# Nanobody edits at a strand surface of a DUF3022 protein

A surface made of β-strands and small side chains poses a particular chemical problem. Alanine, glycine and threonine offer little to grip, and the exposed backbone groups of the strands and neighboring loops need well-aligned hydrogen-bond partners. The DUF3022 domain-containing protein from Xanthomonadaceae presents such a site, bordered by larger hydrophobic residues and a glutamate. The binder is a nanobody (VHH). All structures and binding effects described here come from computational models, and none is an experimental measurement.

Target sequence: MAQLANIGSAYQEALKALGEQVARAYREECSEFTVAAGLIQGNTLIAITVTFNHTGAECWVPLDLGGQPWTDERRCQIEDDARRILGARLLVEHEVAALVATRMEEVLNGYR

Starting nanobody: EVQLVESGGGLVQAGGSLRLSCVASGITLSNLRLAWYRQPPGNERDWVATILESLTNYADSVKGRFTVSRDNAKNTLYLQMNSLEPEDTATYYCWDKDNKIWGQGTLVTVSS

The predicted pose of the binder on its target:
């Protein structure tokens, strides 16, 4: 986490964009998902992907390798960062949805 | 005419292995997003694995047992299935996500 926080704003923007895509898709998919990162376009770009386990629906973003070596350590760090950001993002979505459902139930049923 | 043709299915004992093939004609697979799906009898089609270049991703239920790969010289997508369980019984389909083309399917039956 801290080491990749020193990578430029492009990395932070890529993870943010991925989080937004996943949050939107999760509202429809409502399933667990798997994160994977790897090289594409002849080893010139990193793809950070999220695949929903049942449907196989995908969200992904590119990240320029920027001349840096691709290593298992970098792959693992990117995947961990993505899982952490997505976990936090979806926890917020779940809490908001639960609050809205509770308020709707209270209004409709005169909950005491 | 673009076609995807699966083969390699059959009857196998639990704990056994099979390798499925998906041969493409009329299209080159090398840079496409490709996937394996399976449809258990009487159930919906479920995502199994995805490959884009060297980037692979797997459903949790098959991770560590199944391996997706591609041989560009043979224009063929593979699924190596190890440690098969009766719950893996399904018709397996290859899917070209970019062109929206399904194969015809190959049946795998795992007996106890």
């Amino acid at each position: 986490m801290a080491q990749l926080a020193n990578i430029g704003s492009a990395y932070q923007e890529a993870l943010k964009a991925l989080g937004e895509q996943v949050a939107r898709a999760y509202r429809e998919e409502c399933s667990e998902f798997t994160v994977a990162a790897g090289l594409i376009q002849g080893n010139t770009l990193i793809a950070i992907t999220v695949t929903f386990n049942h449907t196989g629906a995908e969200c992904w973003v590119p990240l320029d390798l920027g001349g840096q070596p691709w290593t298992d350590e970098r792959r693992c760090q990117i995947e961990d960062d993505a899982r952490r950001i997505l976990g936090a993002r979806l926890l917020v979505e779940h809490e908001v949805a639960a609050l809205v459902a509770t308020r709707m139930e209270e209004v409709l049923n005169g909950y005491r | 005419e673009v076609q995807l043709v699966e083969s390699g299915g059959g009857l196998v004992q639990a704990g056994g292995s099979l390798r499925l093939s998906c041969v493409a004609s009329g299209i080159t697979l090398s840079n496409l997003r490709l996937a394996w799906y399976r449809q258990p009898p009487g159930n919906e089609r479920d995502w199994v694995a995805t490959i884009l270049e060297s980037l692979t991703n797997y459903a949790d239920s098959v991770k560590g047992r199944f391996t997706v790969s591609r041989d560009n010289a043979k224009n063929t997508l593979y699924l190596q299935m190890n440690s098969l369980e009766p719950e893996d019984t399904a018709t397996y389909y290859c899917w070209d996500k970019d062109n929206k083309i399904w194969g015809q399917g190959t049946l795998v039956t795992v007996s106890s």

Residues are numbered sequentially along each chain, without an antibody numbering scheme. Each candidate is made from the current lead, the best design up to that point, and is compared with it. Edits always refer to the nanobody.

## CDR2 and the target's strands

The first candidate, Thr50Glu/Thr56Ala in CDR2, is expected to be a much weaker binder than the starting design. The original threonines make only marginal contact, Thr50 with target Glu58 and Thr56 with target Ala36. The candidate has no reliable modelled pose, so its own contacts are unknown. Repulsion between the new glutamate and target Glu58 is plausible, although neither edit is tested alone.

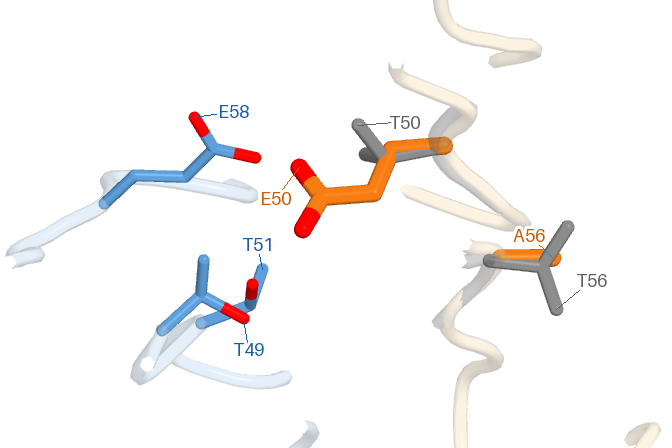
Thr50Glu/Thr56Ala is overlaid on the earlier pose near target Thr49, Thr51 and Glu58, with old side chains in gray, new ones in orange and target residues in blue. Dashes in these pictures mark polar contacts in a single prediction; the text counts only contacts that most of the models share.

Leu55Ile/Asn57Arg is computed to be strongly unfavorable. In the current lead, Leu55 rests on target Ala37, Gly38, Ala47 and Thr49. Asn57 lies against target Thr34 and Ala36 and hydrogen-bonds to Thr51 and the Thr34 backbone. Isoleucine branches closer to the main chain than leucine, and arginine is much longer than asparagine, so either could explain why the complex is no longer predicted with confidence.

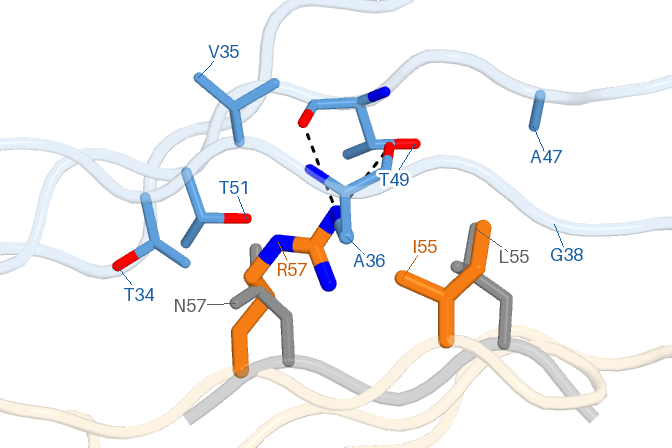
Leu55Ile/Asn57Arg is shown with target Thr34, Ala36, Gly38, Ala47, Thr49 and Thr51.

With Glu53Thr, also in CDR2, the nanobody is expected to bind far more weakly. Glu53 lies along target Ile40 and hydrogen-bonds to the backbone of Gln41 and Gly42 in the adjoining loop. Threonine is probably too short to reach those groups, and no dependable pose emerges.

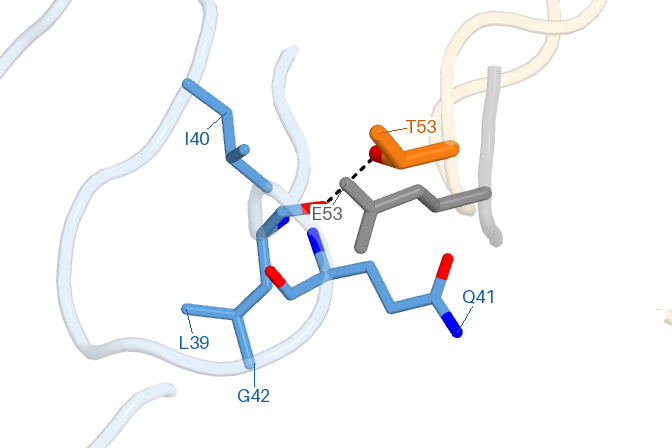
Glu53Thr is shown beside target Leu39, Ile40, Gln41 and Gly42.

Leu55Arg carries a large computed penalty. It puts a long, charged side chain where leucine covers the small, mostly nonpolar target residues around Gly38. The binding mode becomes uncertain, presumably because this patch offers nothing to compensate for burying a charge.

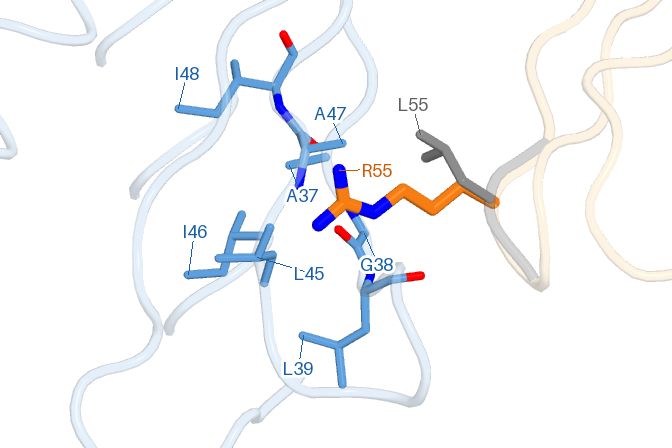
Leu55Arg is overlaid on the earlier pose near target Ala37, Gly38 and Ala47.

The Glu53Trp/Leu55Tyr candidate is likewise expected to be a much weaker binder. Tryptophan cannot accept hydrogen bonds from the target loop as a carboxylate can, and tyrosine brings a rigid ring to the surface that leucine occupied. The model cannot place this candidate reliably, and the two effects cannot be separated.

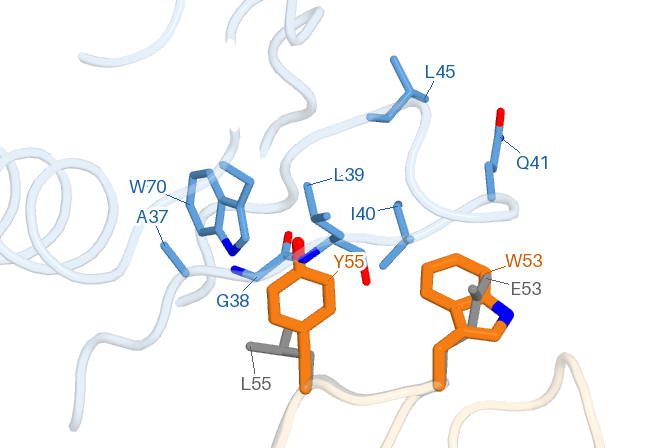
Glu53Trp/Leu55Tyr is overlaid on the earlier pose near target Ala37, Gly38, Ile40 and Gln41.

Leu52Ser/Leu55Tyr is computed to be highly unfavorable. Leu52 of CDR2 contacts target Ile40, and serine offers much less nonpolar surface for that purpose. Again there is no trustworthy pose. Tyr55 is shared with the previous candidate, which casts suspicion on it without isolating its effect.

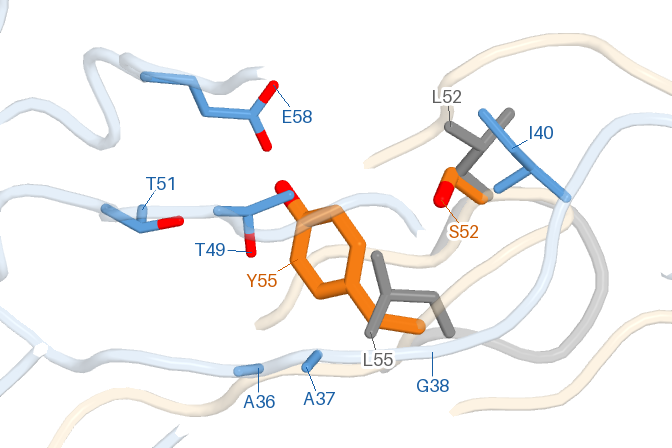
Leu52Ser/Leu55Tyr is overlaid on the earlier pose near target Gly38, Ile40, Thr49 and Glu58.

Expected binding falls sharply with Asn57Asp/Tyr58Pro. Aspartate keeps the size of asparagine but exchanges its hydrogen-bond-donating amide for a negative charge beside target Thr34 and Thr51. Nanobody Tyr58 only grazes Thr34, but proline restricts the backbone and could distort the end of CDR2. With the pose unresolved, either explanation remains possible, and the starting design is still the current lead.

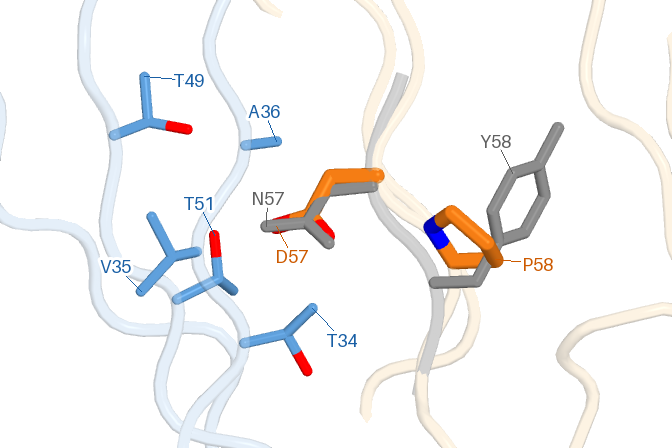
Asn57Asp/Tyr58Pro is overlaid on the earlier pose near target Thr34, Ala36 and Thr51.

## Around target Ile40, Glu58 and Trp60

Leu52Arg/Lys97Arg is expected to be a stronger binder and becomes the current lead. Arg52 preserves the contact with target Ile40 and also reaches Trp60, a suitable partner for a long side chain ending in a flat, cationic group. In CDR3, Arg97 keeps the hydrogen bond that lysine made to the target Gly56 backbone, but in this model it lies against Glu58 without the earlier salt bridge. The added Trp60 contact may contribute, though the gain belongs to the pair of edits.

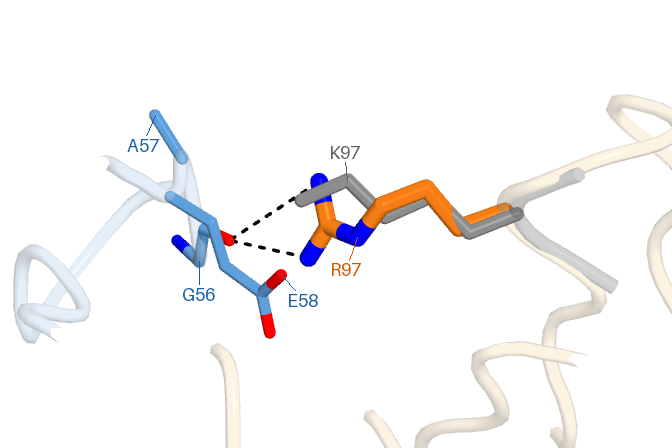
The Lys97Arg edit is shown with target Gly56, Ala57 and Glu58.

## CDR2 at the target's strands and adjoining loop

On this background, Asn57Glu is computed to be strongly unfavorable. Asn57 in the current lead hydrogen-bonds to target Thr34 and Thr51 while lying against Ala36. Glutamate adds both length and charge in what appears to be a confined space, and the candidate does not settle into a credible pose.

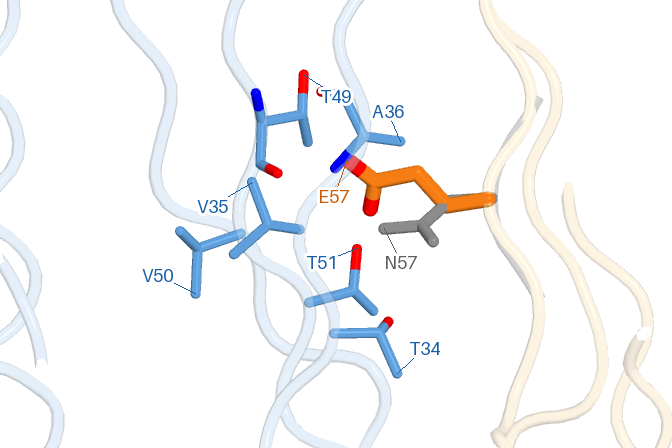
Asn57Glu is overlaid on the earlier pose near target Thr34, Ala36, Thr49 and Thr51.

Glu53Lys is expected to make a far weaker binder. Lysine has the length to lie along target Ile40, but its ammonium group cannot accept hydrogen bonds from the Gln41 and Gly42 backbone. The loss of a well-defined pose suggests that reach alone is insufficient here.

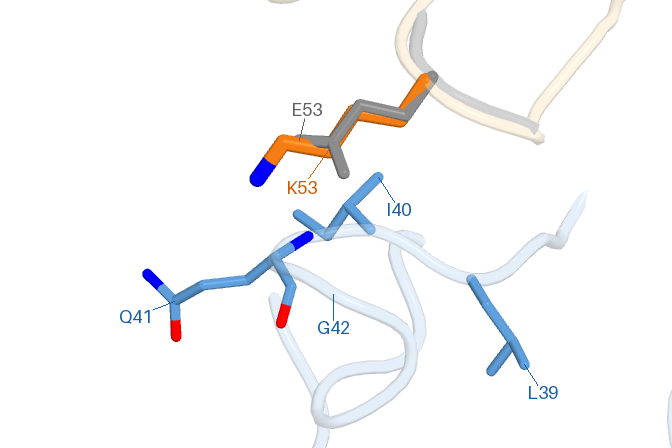
Glu53Lys is overlaid on the earlier pose near target Ile40, Gln41 and Gly42.

The computed effect of Leu55Gly/Tyr58Thr is also very unfavorable. Glycine removes the whole side chain that covers target Ala37, Gly38, Ala47 and Thr49, whereas nanobody Tyr58 has little contact to lose. Position 55 is therefore the likelier cause, but the pairing and the uncertain pose leave this unproven.

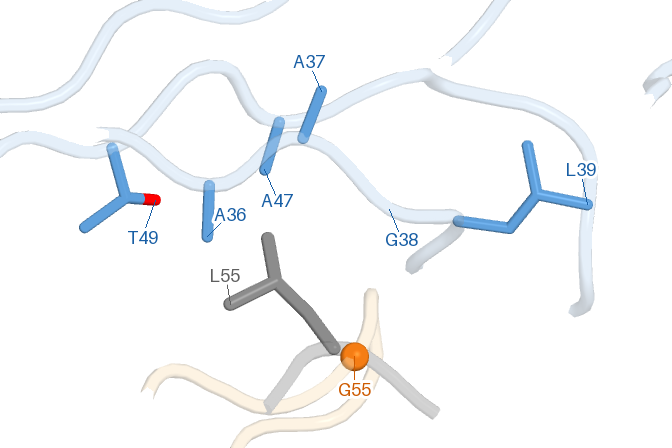
The Leu55Gly edit is overlaid on the earlier pose near target Ala37, Gly38, Ala47 and Thr49.

## The flanks at target Glu58 and Asn53

Arg33Asn/Ala59Ile is computed to be favorable, and both edits pass into the current lead. In CDR1, Asn33 forms a hydrogen bond to target Glu58 in place of the arginine's salt bridge. At the end of CDR2, Ile59 packs against target Asn53, which alanine scarcely reached.

The surrounding contacts also shift. Nanobody Ser54 now packs against target Leu39, and its hydrogen bond to that residue becomes a backbone-to-backbone one. Nanobody Asp60 is no longer close to the like-charged target Glu32, while Leu55 loses contact with target Thr49. With Arg52 and Arg97 already in the area, a third arginine may be unnecessary, but the benefit cannot be assigned to either edit.

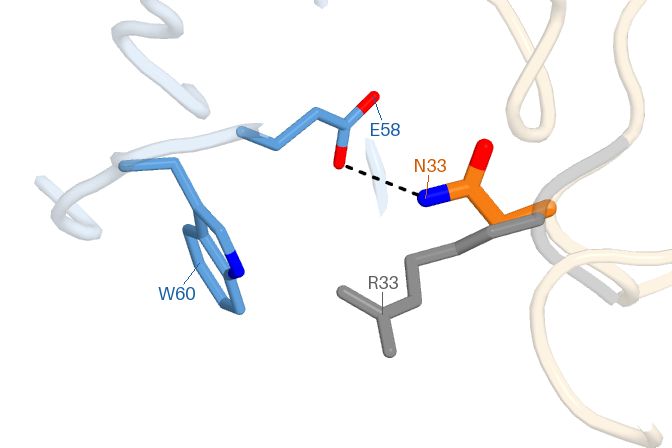
The Arg33Asn edit is shown with target Glu58 and Trp60.

## CDR2 from target Thr34 to Gly42

Leu55Phe/Tyr58Gly is expected to be a weaker binder. Phenylalanine retains target Ala37 and Gly38 and reaches Ala36 and Thr49, but loses Ala47. Gly58, like the tyrosine, only brushes target Thr34. Nanobody Arg52 gains a salt bridge to target Glu58, yet Ser54 loses its packing and backbone pairing with Leu39, and Asn57 loses its bond to the Thr34 backbone. The ring may push CDR2 out of position, or glycine may loosen it.

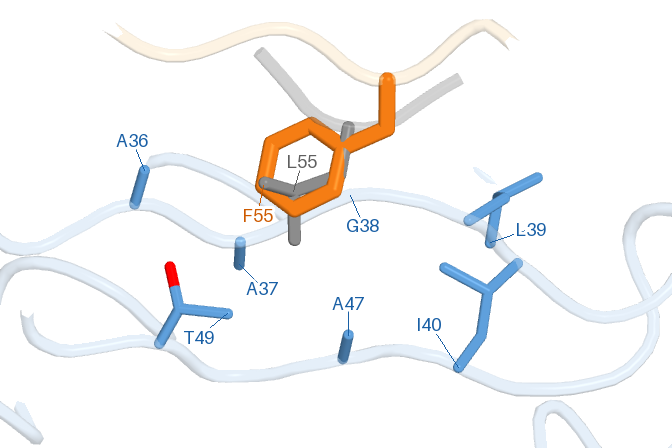
The Leu55Phe edit is shown with target Ala36, Ala37, Gly38, Ala47 and Thr49.

Ser54Asp is computed to be unfavorable. Serine packs against target Leu39 and pairs with its backbone, whereas aspartate makes only glancing contact with Leu39 and Asn43. Nanobody Leu55 regains target Thr49, but Arg97 loses the salt bridge to Glu58 that it forms in the current lead. A larger, charged side chain seems to prevent the close approach that backbone pairing requires.

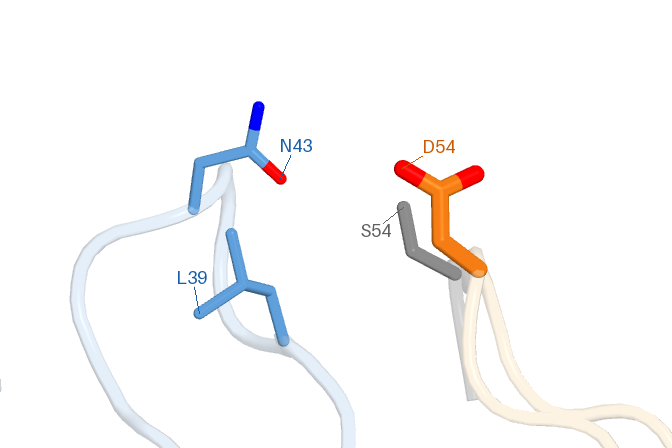
Ser54Asp is shown with target Leu39 and Asn43.

With Asn57Tyr, the candidate is expected to bind much more weakly. The space that asparagine occupies among target Thr34, Ala36 and Thr51 is probably too small for an aromatic ring. The model gives no firm placement from which to confirm this.

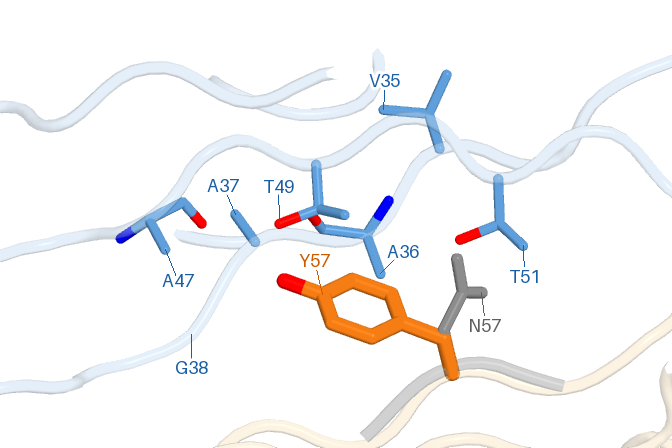
Asn57Tyr is overlaid on the earlier pose near target Ala36, Thr49 and Thr51.

Glu53His is computed to be strongly unfavorable. Histidine can accept a hydrogen bond, but its ring is unlikely to reproduce the geometry of a flexible carboxylate at the target Gln41 and Gly42 backbone. As with threonine and lysine, no convincing complex is obtained.

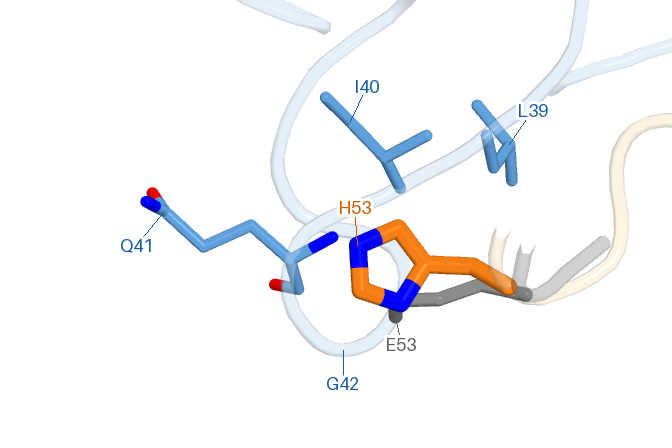
Ser54's neighbor is edited in Glu53His, overlaid on the earlier pose near target Ile40, Gln41 and Gly42.

Asn57Ser is expected to give a stronger binder and is carried into the current lead. Serine gives up the hydrogen bonds to target Thr34 and Thr51 and only lightly touches these residues and Ala36. Meanwhile, nanobody Leu55 extends its packing to target Ala36 and Thr49, and framework Tyr37 gains contact with target Gly56. A smaller residue may let the surfaces settle closer together, which would also fit the penalties for glutamate and tyrosine. The asparagine's hydrogen bonds appear dispensable.

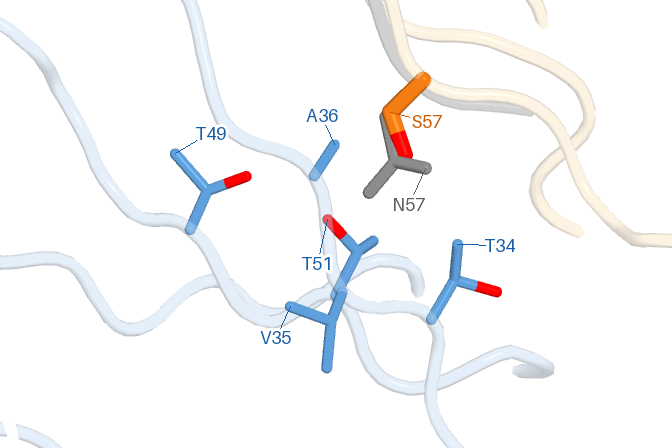
Asn57Ser is shown with target Thr34, Ala36 and Thr51.

## CDR2 and CDR3 along the target's strands

Leu55Phe/Arg97Lys is expected to be a far weaker binder. Lys97 keeps the hydrogen bond to the target Gly56 backbone and forms a salt bridge with Glu58, where arginine packs in the current lead. Phe55 loses target Ala47, and nanobody Ser54 again loses its packing and backbone pairing with Leu39. This pattern appears in both Phe55 candidates, suggesting that the ring displaces its neighbor, although the lysine may share in the penalty.

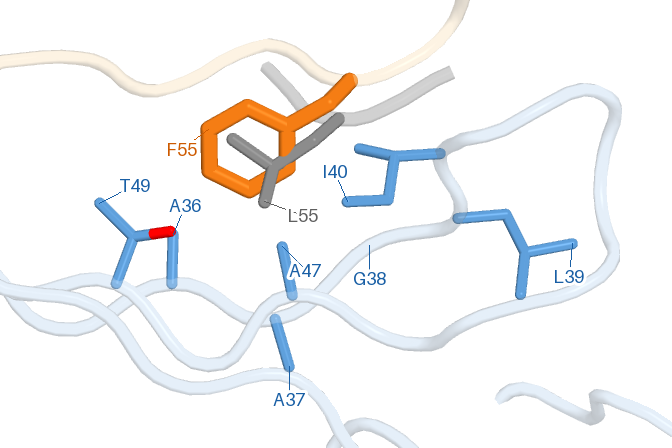
The Leu55Phe edit is shown with target Ala36, Gly38, Leu39, Ala47 and Thr49.

Thr56Tyr is computed to be favorable and is retained. Both the threonine and the tyrosine make only slight contact with target Ala36, so the contacts do not explain the gain.

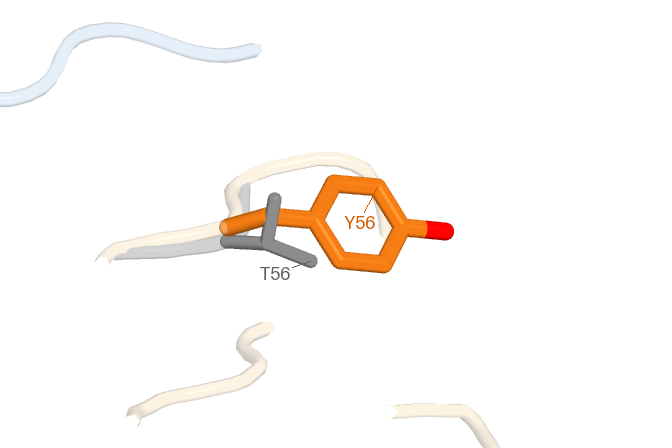
Thr56Tyr is shown alone, with no target residue close enough to be drawn.

## The assembled interface

The best design overall carries Arg33Asn/Leu52Arg/Thr56Tyr/Asn57Ser/Ala59Ile/Lys97Arg. It is expected to be a much stronger binder than the starting nanobody, and its interface is predicted with confidence.

Final nanobody: EVQLVESGGGLVQAGGSLRLSCVASGITLSNLNLAWYRQPPGNERDWVATIRESLYSYIDSVKGRFTVSRDNAKNTLYLQMNSLEPEDTATYYCWDRDNKIWGQGTLVTVSS

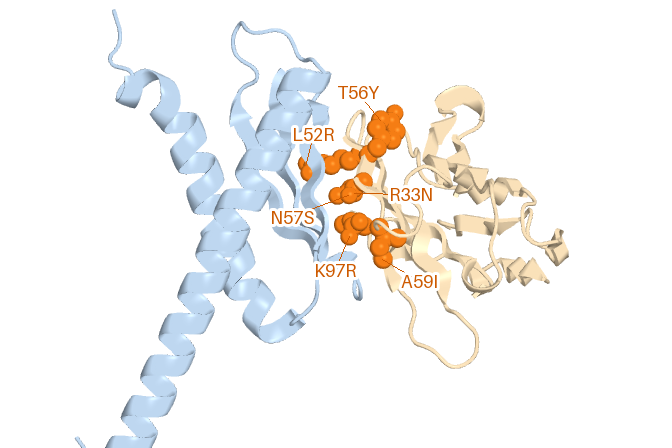
The whole final complex shows the target in pale blue, the nanobody in pale orange and the side chains that differ from the start as orange spheres.

## What the target asks of a binder

The predictions favor a closely fitted CDR2, with nanobody positions 53 to 55 at the center of the interface. Position 53 suits glutamate, which reaches past target Ile40 to the Gln41 and Gly42 backbone. Position 54 suits a small, neutral serine that permits backbone pairing with target Leu39. Position 55 suits leucine, spread across target Ala36, Ala37, Gly38, Ala47 and Thr49. At position 57, small size appears to matter more than hydrogen bonding.

Around this core, the favored combinations place Arg52 against target Ile40 and Trp60, Asn33 and Arg97 at target Glu58, and Ile59 against target Asn53. Each of these enters as part of a pair, so its individual value is uncertain. Tyr56 is favored without an evident contact to account for it. Framework Tyr37 and Trp47, never edited, contact target Thr55 and His54 respectively, while nanobody Lys63 lies near the like-charged target Arg83, an untested liability.

The models argue against replacing Glu53, introducing charge at positions 54, 55 or 57, or placing aromatic rings at 55 or 57. Every candidate that alters Leu55 is predicted to bind more weakly, though only arginine is tested there alone. An added salt bridge to target Glu58 does not rescue the candidates that lose backbone pairing with Leu39.